# Designing a minibinder against a Bacteroides DUF4252 protein

The target, a DUF4252 domain-containing protein from Bacteroides: MKWLICILICWCSIGNTTAQHYSFNRYADIDGITRVYISKTLLKAIIKSENPAMKISGNKVNLNNKELLSKMDGILVLTGTNTRIANMMHEDATKLSHTKEYEHILYRNEKELAIDVFTRESKGVILEIILIDKTDQNNRIIQLMGQFTPDDILSMIKI

The starting design, an 87-residue minibinder: MEEEIEISNLDEIPPEALRRLIDILRDIEASAKKGGPGVKRIRVRITDDDGDEVFYVDYNPNSNPEFIEFIESIAKQLEKIVEEELQ

Backbone model:
């Protein structure tokens, strides 16, 4: 067992790609993007704490109990403020709304709230939740991977 | 700052890697709160020996407060884990 530290410049990564997952890898090389990915491995470390909690997108996504975090397989958060990123996120929302595997469970397009929420379900289990928030110049995508129930969605996502 | 951390394919992250990750996240938080000219893009990746990503952050200086809040929450959770391991 060895811990290796490597310093890399301009590393291109292929993120959460499986045959049936929606990929946001096209954002990896976009100027102005901010990205955070947390794998199941890191989540396993986080849930060792007695009261694990994380807040994403202010109060819109709250991960505040161990049971919920233990169901997660990964978290991807993207944010950006420029027009190219905004257009790309709009394209993804449109594409997801026409993708068979994804159910569009929430749509708001109001001056103070422009948000899309999509889920992917297999055999009665929610495997993926995608939140695309276009409310302002601070465009955001949050992709949650795991094994969730509808009640889990209600507890995590507060709109 | 750019940094890549490779860990072995194992069930848990060692405390030294967690401490290094905490330091990096606190540096990102400090850079984000400073603002202005001289704040730099920060890229950090942690991979296992199969090449799979364990964690990454690619921070651009004009990130919004919600991202900084998220980074802070991750750092706090990892600090709690390290602190509890010392108990």
């Amino acid at each position: 067992m060895k811990w290796l530290i490597c310093i890399l410049i301009c590393w291109c990564s292929i993120g959460n790609t499986t045959a049936q997952h929606y990929s946001f890898n096209r954002y990896a090389d976009i100027d102005g993007i901010t990205r955070v990915y947390i794998s199941k491995t890191l989540l396993k470390a986080i849930i060792k704490s007695e009261n694990p909690a994380m807040k994403i997108s202010g109060n819109k996504v709250n991960l505040n109990n161990k049971e919920l975090l233990s169901k997660m397989d990964g978290i991807l958060v993207l944010t950006g403020t420029n027009t190219r990123i905004a257009n790309m996120m709009h394209e993804d929302a449109t594409k997801l709304s026409h993708t068979k595997e994804y159910e569009h469970i929430l749509y708001r397009n109001e001056k103070e709230l422009a948000i899309d929420v999509f889920t992917r379900e297999s055999k009665g289990v929610i495997l993926e939740i995608i939140l695309i928030d276009k409310t302002d110049q601070n465009n955001r995508i949050i992709q949650l991977m795991g094994q969730f129930t509808p009640d889990d969605i209600l507890s995590m996502i507060k709109i | 700052m750019e940094e890549e951390i490779e860990i072995s394919n194992l069930d848990e992250i060692p405390p030294e890697a967690l401490r290094r990750l905490i330091d990096i996240l606190r540096d990102i938080e400090a850079s984000a709160k400073k603002g202005g000219p001289g704040v730099k893009r920060i890229r950090v990746r942690i991979t296992d020996d199969d090449g799979d990503e364990v964690f990454y952050v690619d921070y651009n200086p004009n990130s919004n407060p919600e991202f900084i809040e998220f980074i802070e929450s991750i750092a706090k959770q990892l600090e709690k884990i390290v602190e509890e391991e010392l108990q």

The binder's third strand paired with the target's strand from Arg35 to Ser39. Beside it, the binder's second helix covered a hydrophobic patch that included the target's Val36, Ile38 and Ile46. Charged target residues, among them Lys48 and Arg140, lay at the margins.

All structures and binding outcomes here came from computational prediction, not from measurement. Mutations always refer to the binder, and each mutant was built on, and compared with, the running best, initially the starting design.

## 1. I5V + L78P

Ile5, in the binder's first strand, had no lasting contact with the target, while Leu78, in the second helix, grazed the target's Leu42 and Ile46. Computed binding went down sharply, and the mutant could not be placed reliably. Proline lacks the backbone NH that a helix needs, so a distorted interface helix is the likeliest explanation.

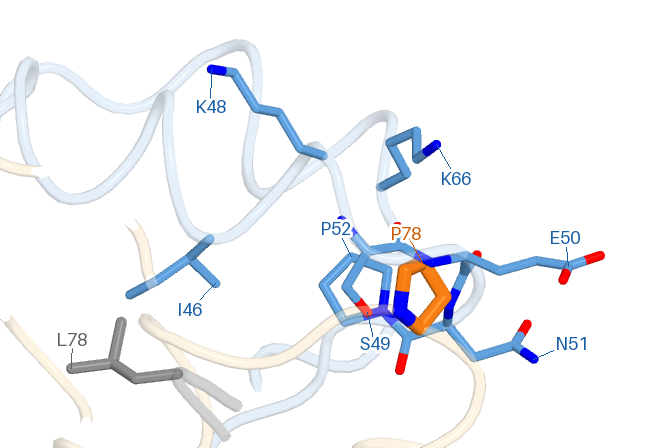
L78P is overlaid on the earlier design's pose near target Ile46 and Lys48 to Pro52, with the old side chain gray, the new one orange and target residues blue. Each close-up shows one of several predicted models, with close polar atoms joined by dashes; only those that persist from model to model count as bonds in the text.

## 2. F55W + Q77S

The binder's Phe55 sat against the target's Val36, Ile38 and Leu42. Gln77 touched target Ile46, Pro52 and Ala53, hydrogen bonding to the backbone of the last. This mutant was a far poorer predicted binder, with no trustworthy pose. Tryptophan may have been too bulky for its site, serine too short to reach the target's loop, or both.

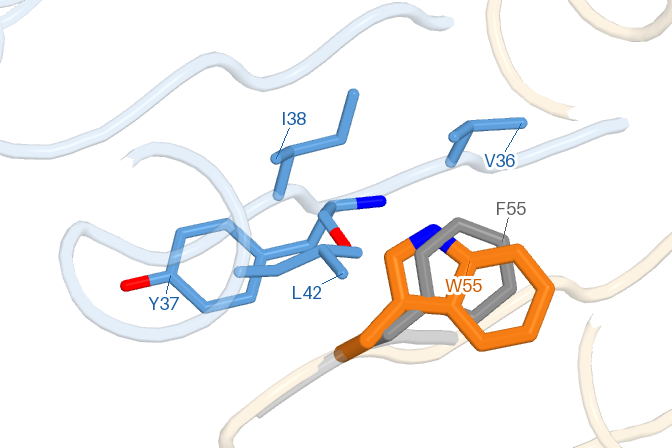
F55W is shown with target Val36, Tyr37, Ile38 and Leu42.

## 3. E2R + I81L

Glu2 made no steady contact, and Ile81, late in the second helix, rested on the target's Ala45 and Ile46. Predicted affinity hardly moved. Arg2 stayed unengaged, while Leu81 touched target Ala45 and Lys48 and the binder's Leu78 took up Ile46. Neighboring hydrophobic side chains apparently could share this job.

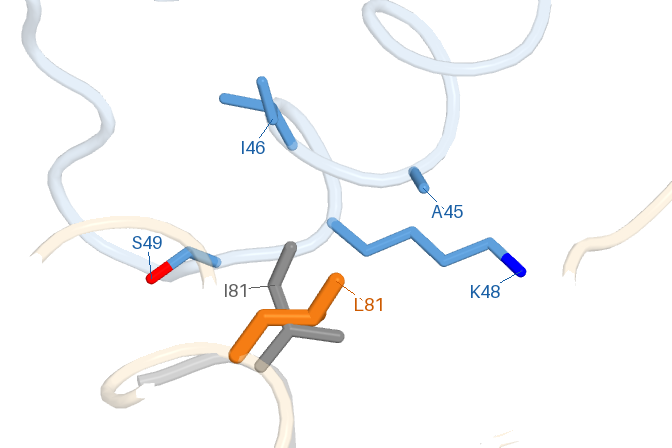
I81L appears beside target Ala45, Ile46, Lys48 and Ser49.

## 4. F67Y + Q77H

Phe67, early in the second helix, lay on the target's Thr34 and Val36, and Gln77 held the target's loop at Ala53. The modelled interaction got much weaker. His77 kept the backbone hydrogen bond and added one to target Ser49, but Tyr67 left Val36 for Thr79, and the salt bridge from binder Glu12 to target Lys48 disappeared. Accommodating the extra hydroxyl may have disturbed the fit, although histidine could share the blame.

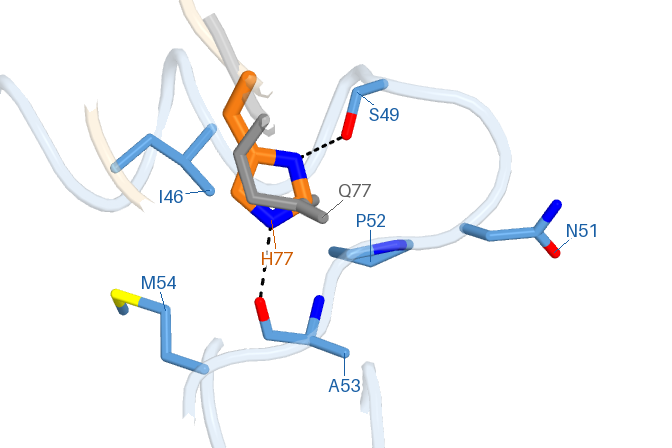
Q77H is drawn with target Ile46, Ser49 and Asn51 to Met54.

## 5. I13K + R43E

Ile13, in a binder loop, leaned on the target's Leu42; Arg43, in the second strand, had no regular partner. The pair was predicted to weaken binding. The pose shifted, Lys13 held no contact, Glu43 met target Leu8, and the bridge to Lys48 was again lost. A charged side chain was probably a poor substitute for isoleucine against a leucine.

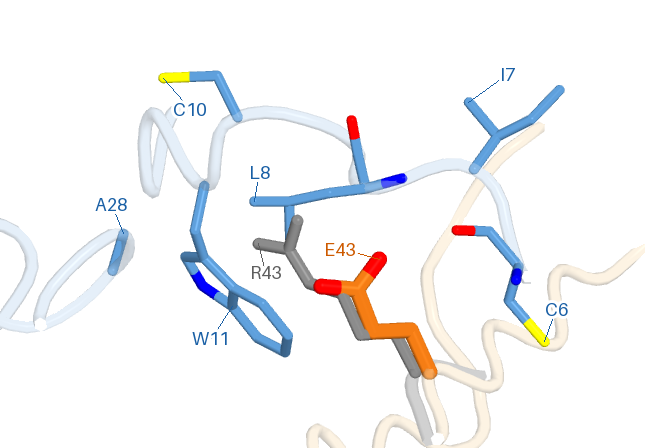
R43E is shown near target Cys6, Ile7, Leu8, Cys10, Trp11 and Ala28.

## 6. E12D + F55N

Glu12 formed the salt bridge with the target's Lys48, and Phe55 covered target Val36, Ile38 and Leu42. Predicted affinity fell steeply, and no dependable complex emerged. Small, polar asparagine would leave that hydrophobic surface poorly covered, and the shorter aspartate may have struggled to reach the lysine.

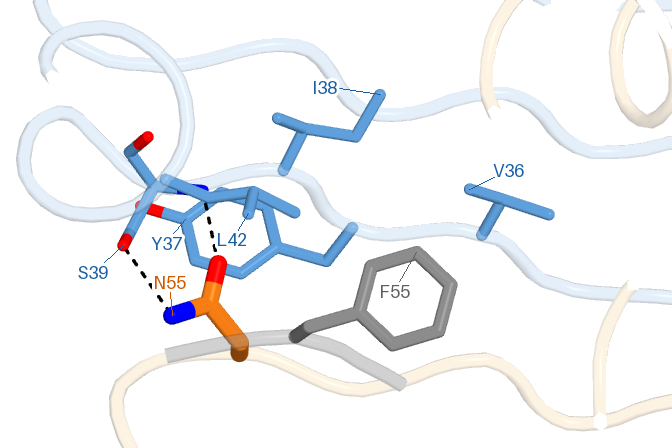
F55N is pictured with target Val36 to Ser39 and Leu42.

## 7. E4D + F55W

Glu4 had no persistent target contact, whereas Phe55 lay in the middle of the interface. Computed binding dropped a long way, and the binder's position was left uncertain. Tryptophan had now fared badly with different partners, here a mild change to a noncontacting residue. That suggests the site had little room for a larger ring.

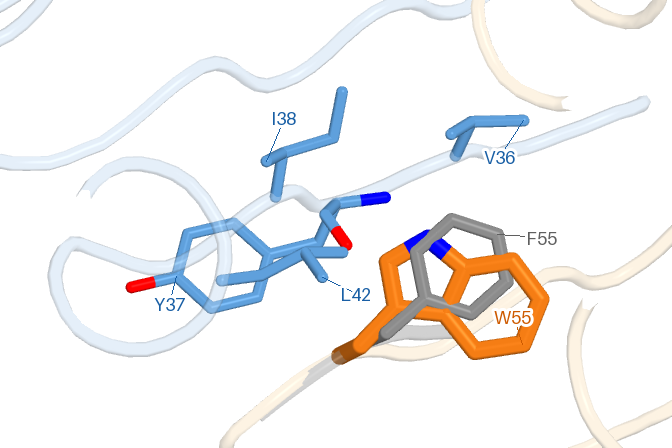
F55W is seen against target Val36, Tyr37, Ile38 and Leu42.

## 8. N60R + I81V

The binder's loop residue Asn60 touched target Gly32 and hydrogen bonded with Ile33 and Thr34, while Ile81 contacted Ala45 and Ile46. The modelled interaction stayed about as strong. Arg60 preserved those bonds and reached on to target Ile30 and Asp31. Val81 kept Ile46, and binder Glu85 gained a salt bridge with Lys48. Additional contacts, then, brought no clear predicted benefit.

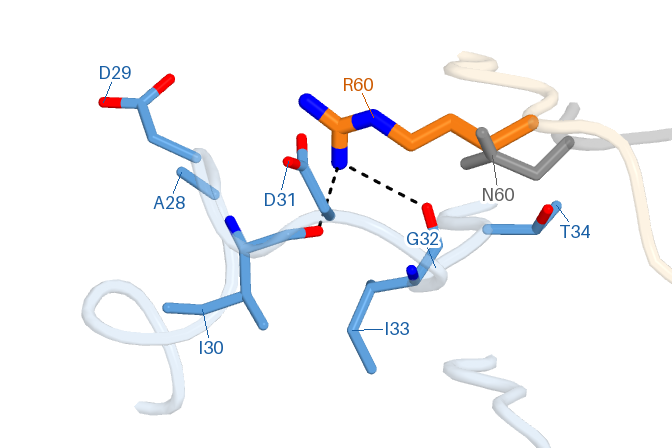
N60R is drawn alongside the target stretch from Ala28 to Thr34.

## 9. R43I + I81K

Arg43 had no stable hold on the target, and Ile81 lay against its Ala45 and Ile46. The result was a poorer predicted binder. Ile43 made no contact either, but Lys81 settled against target Ala45 and Lys48. Repulsion between the lysines is a plausible cause, though an indirect effect of R43I cannot be excluded.

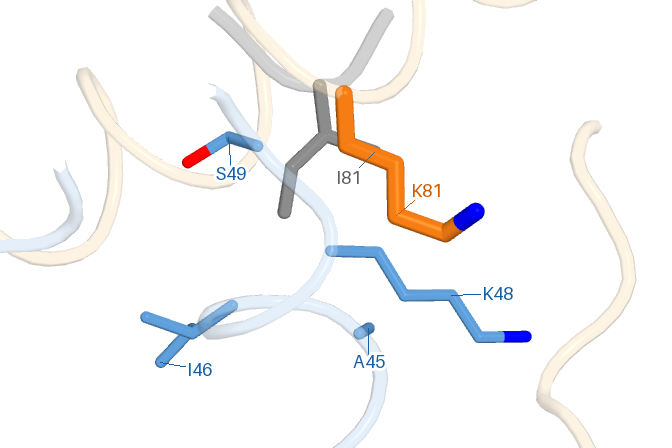
I81K appears with target Ala45, Ile46, Lys48 and Ser49.

## 10. E53D + Y56V

The binder's Glu53 touched target Tyr37. Tyr56, in the pairing strand, lay across Arg35 and Tyr37, hydrogen bonding to the former and pairing backbones with the latter. Computed binding was essentially unchanged. Asp53 still reached Tyr37, and Val56 lost the side-chain contacts but kept the backbone bond. Valine favors strands, which may have helped it preserve the pairing.

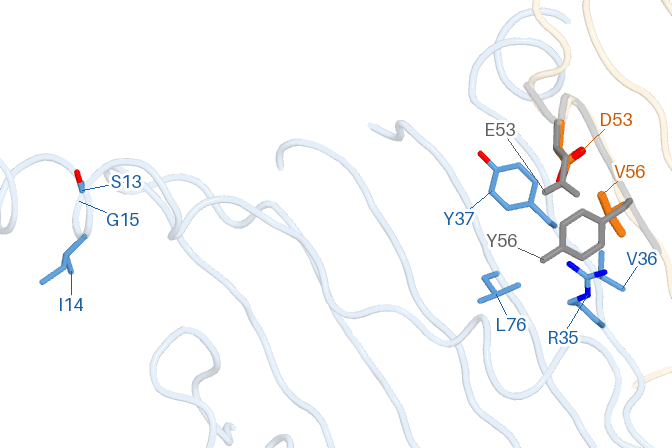
Y56V and E53D are shown with target Ser13 to Gly15, Arg35 to Tyr37 and Leu76.

## 11. E69Y + Q77F

Glu69, in the second helix, only brushed the target's Lys55 and Gly58, while Gln77 bonded to the backbone of Ala53. Predicted affinity fell. Tyr69 found no steady partner. Phe77 retained the packing and added target Met54, but its ring could not supply the hydrogen bond. The loop's exposed backbone may prefer a polar partner.

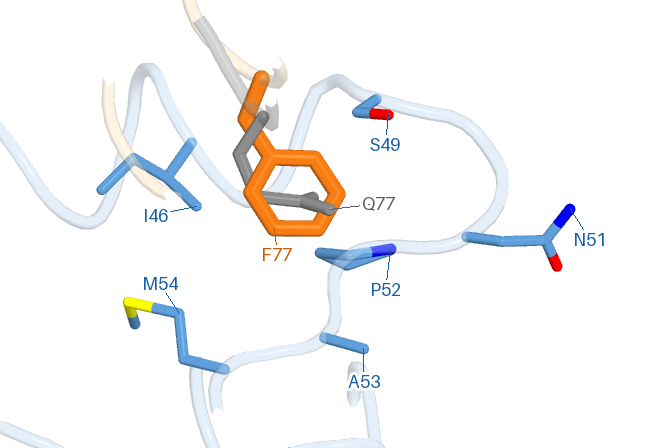
Q77F is pictured beside target Ile46, Ser49 and Asn51 to Met54.

## 12. N64D + I81A

Asn64, in the loop before the second helix, made glancing contact with the target's Thr79, Asn138 and Arg140. Ile81 rested on target Ala45 and Ile46. The modelled interaction got much stronger, and this mutant became the running best.

Asp64 drew close to all of asparagine's neighbors, forming a hydrogen bond with Thr79 and a salt bridge with Arg140. Ala81 scarcely met the target, while binder Leu78 settled onto Leu42 and Ile46. The new charge pair is an appealing explanation, but alanine may also have let the helix seat better, and neither mutation was tested alone.

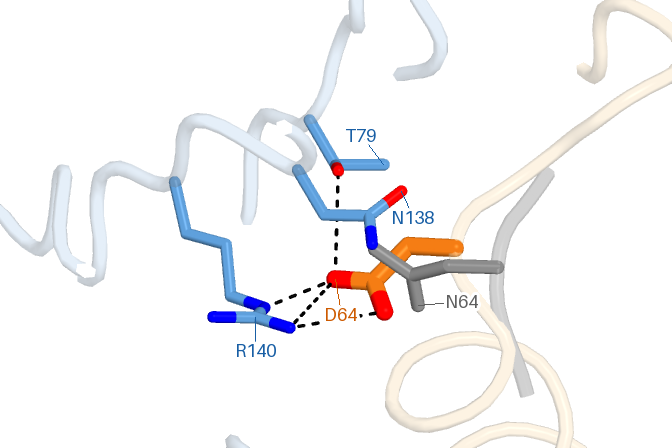
N64D is drawn with target Thr79, Asn138 and Arg140.

## 13. E4K + Y56M

In the new running best, Glu4 skimmed the target's Cys6 to Leu8, and Tyr56 contacted target Gly15, Arg35 and Tyr37. These mutations were predicted to weaken binding. The pose moved and Lys4 made no contact. Met56 kept the backbone pairing and touched Arg35, but lost the hydrogen bond to it. Since valine had been tolerated there, losing tyrosine's contacts does not by itself explain the decline.

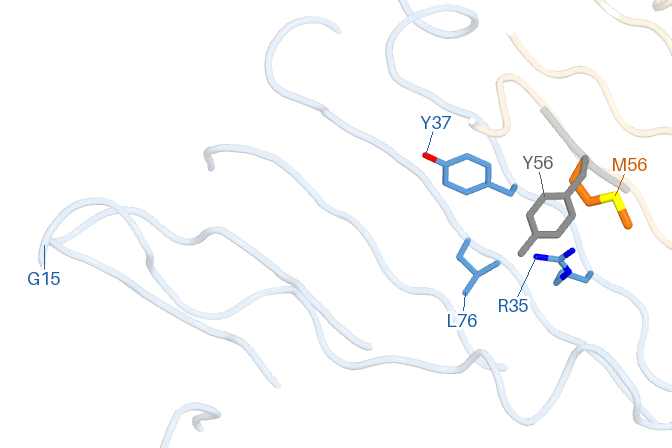
Y56M appears among target Gly15, Arg35, Tyr37 and Leu76.

## 14. F70I + L78Y

Both residues faced the target from the second helix: Phe70 covered its Val36, Ile38, Ile56 and Val77, and Leu78 covered Leu42 and Ile46. Computed binding went down heavily. The binder shifted, with Ile70 only just reaching target Ile56 and Tyr78 trading Ile46 for Ala45. Isoleucine was probably too small to fill the space left by the ring, and the bulkier tyrosine may have compounded the misfit.

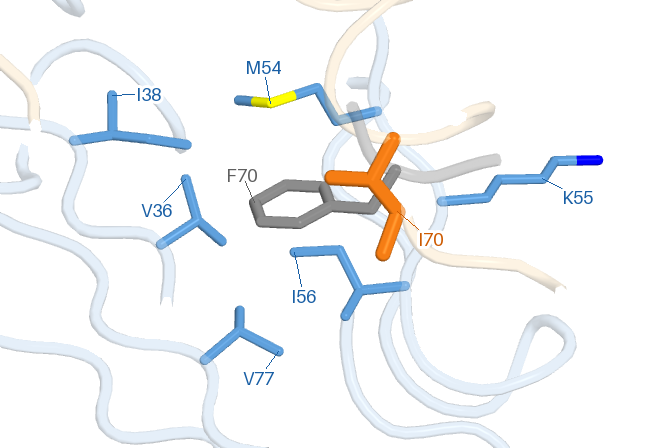
F70I is shown with target Val36, Ile38, Met54 to Ile56 and Val77.

## 15. S73Q + Q77K

Ser73, one helical turn from Gln77, lightly touched the target's Ala53 to Lys55. Gln77 still contacted Ile46, Pro52 and Ala53. Predicted affinity rose, and the mutant took over as the running best, retaining N64D + I81A.

Gln73 lay against target Met54 and hydrogen bonded to the backbone of Lys55. Lys77 contacted Ile46, Pro52 and Met54 and bonded to the backbones of both Asn51 and Ala53. Long, flexible side chains with polar tips seem to suit this surface, packing along their length while reaching exposed backbone. The credit belongs to the pair.

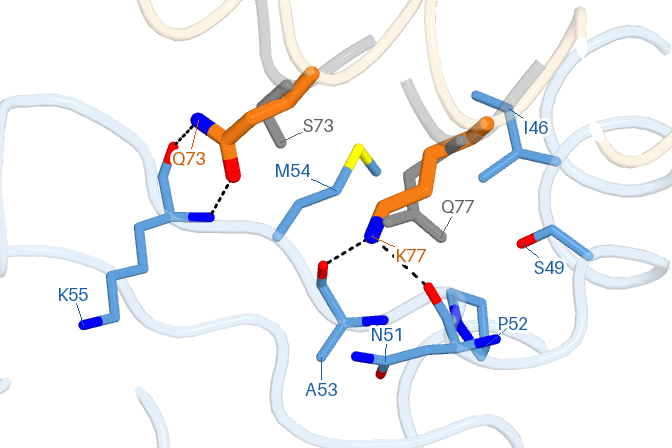
Q77K and S73Q are drawn with target Ile46, Ser49 and Asn51 to Lys55.

## 16. Y56V + N60Y

Tyr56 now touched the target's Arg35, Tyr37 and Leu76, and Asn60 hydrogen bonded with target Ile33 and Thr34. The modelled interaction got weaker. Val56 kept the strand pairing, while Tyr60 kept the backbone bond to Thr34 but lost the one to Ile33. The earlier tolerance of valine and of Arg60, which preserved that bond, points toward N60Y, although the background had since changed.

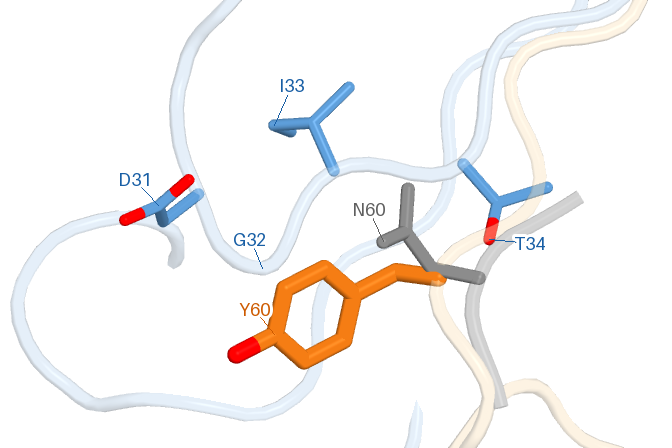
N60Y is pictured with target Asp31, Gly32, Ile33 and Thr34.

## 17. E66D + E85D

At opposite ends of the second helix, Glu66 formed a salt bridge with the target's Arg140 and touched Ser57 and Gly58, while Glu85 paired with target Lys48. Predicted affinity held level. Both aspartates kept their bridges, suggesting that these positions were forgiving about length when the charge was retained.

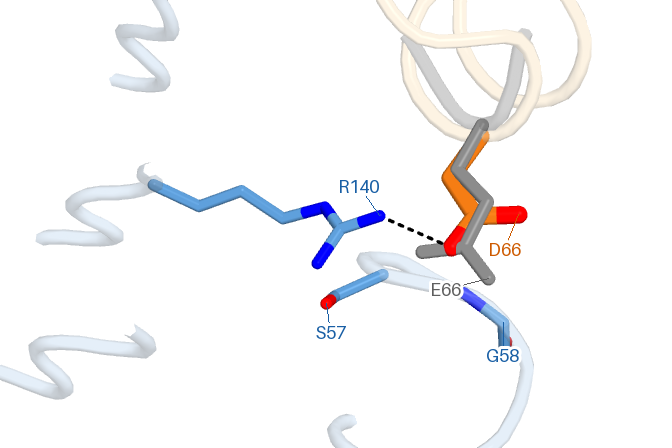
E66D appears beside target Ser57, Gly58 and Arg140.

## 18. V57M + A81D

Val57, in the pairing strand, touched the target's Val36, and Ala81 sat against target Lys48. This mutant was a poorer predicted binder. Met57 and Asp81 kept the same partners, with no salt bridge forming between Asp81 and Lys48. Elsewhere, binder Ile71 lost Val36 and Lys77 lost Asn51. Methionine may have crowded its neighbors, but the contacts offer no clear explanation.

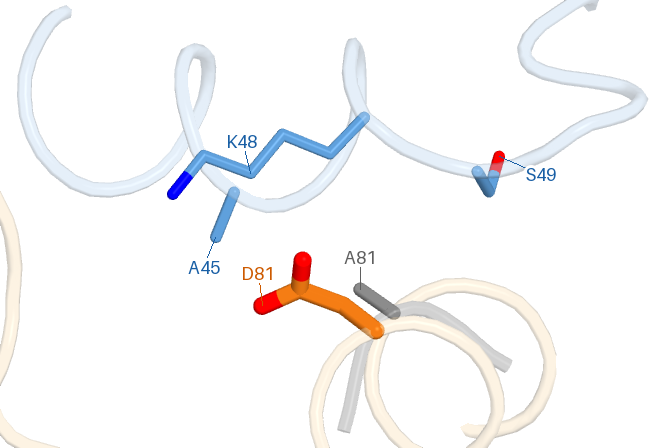
A81D is shown with target Ala45, Lys48 and Ser49.

## The final design and what the target wants

The best design overall was mutant 15, carrying N64D + S73Q + Q77K + I81A. It was a far better predicted binder than the start, with a confidently modelled interface.

Its sequence: MEEEIEISNLDEIPPEALRRLIDILRDIEASAKKGGPGVKRIRVRITDDDGDEVFYVDYNPNSDPEFIEFIEQIAKKLEKAVEEELQ

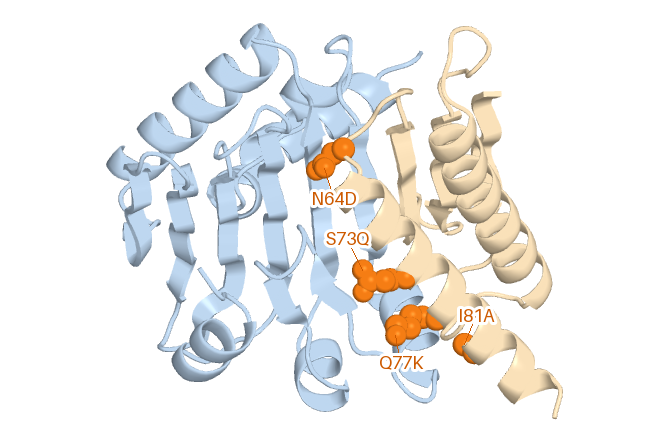
The whole final complex shows the target in pale blue and the binder in pale orange, with side chains that differ from the start as orange spheres.

Because mutations came in pairs, the lessons for single positions are inferences. The predictions favor a binder strand, from Val54 to Asp58, paired with the target's Arg35 to Ser39. Beside it they favor a closely fitted hydrophobic core: binder Phe55, Phe67 and Phe70 over the target's Val36 and Ile38 region, with Ile13 and Leu78 covering target Leu42 and Ile46.

Around that core, they favor acidic side chains at binder positions 64 and 66 facing target Arg140, and at 12 and 85 facing Lys48. Long polar side chains at 73 and 77, here glutamine and lysine, suit the target's backbone from Asn51 to Lys55. Position 81 did best as alanine, alongside Asp64, and tolerated other aliphatic residues in the starting design.

The predictions argue against proline in the interface helix, resizing or adding polarity to the core phenylalanines, charge at binder positions 13 or 81, and rings at 60 or 77.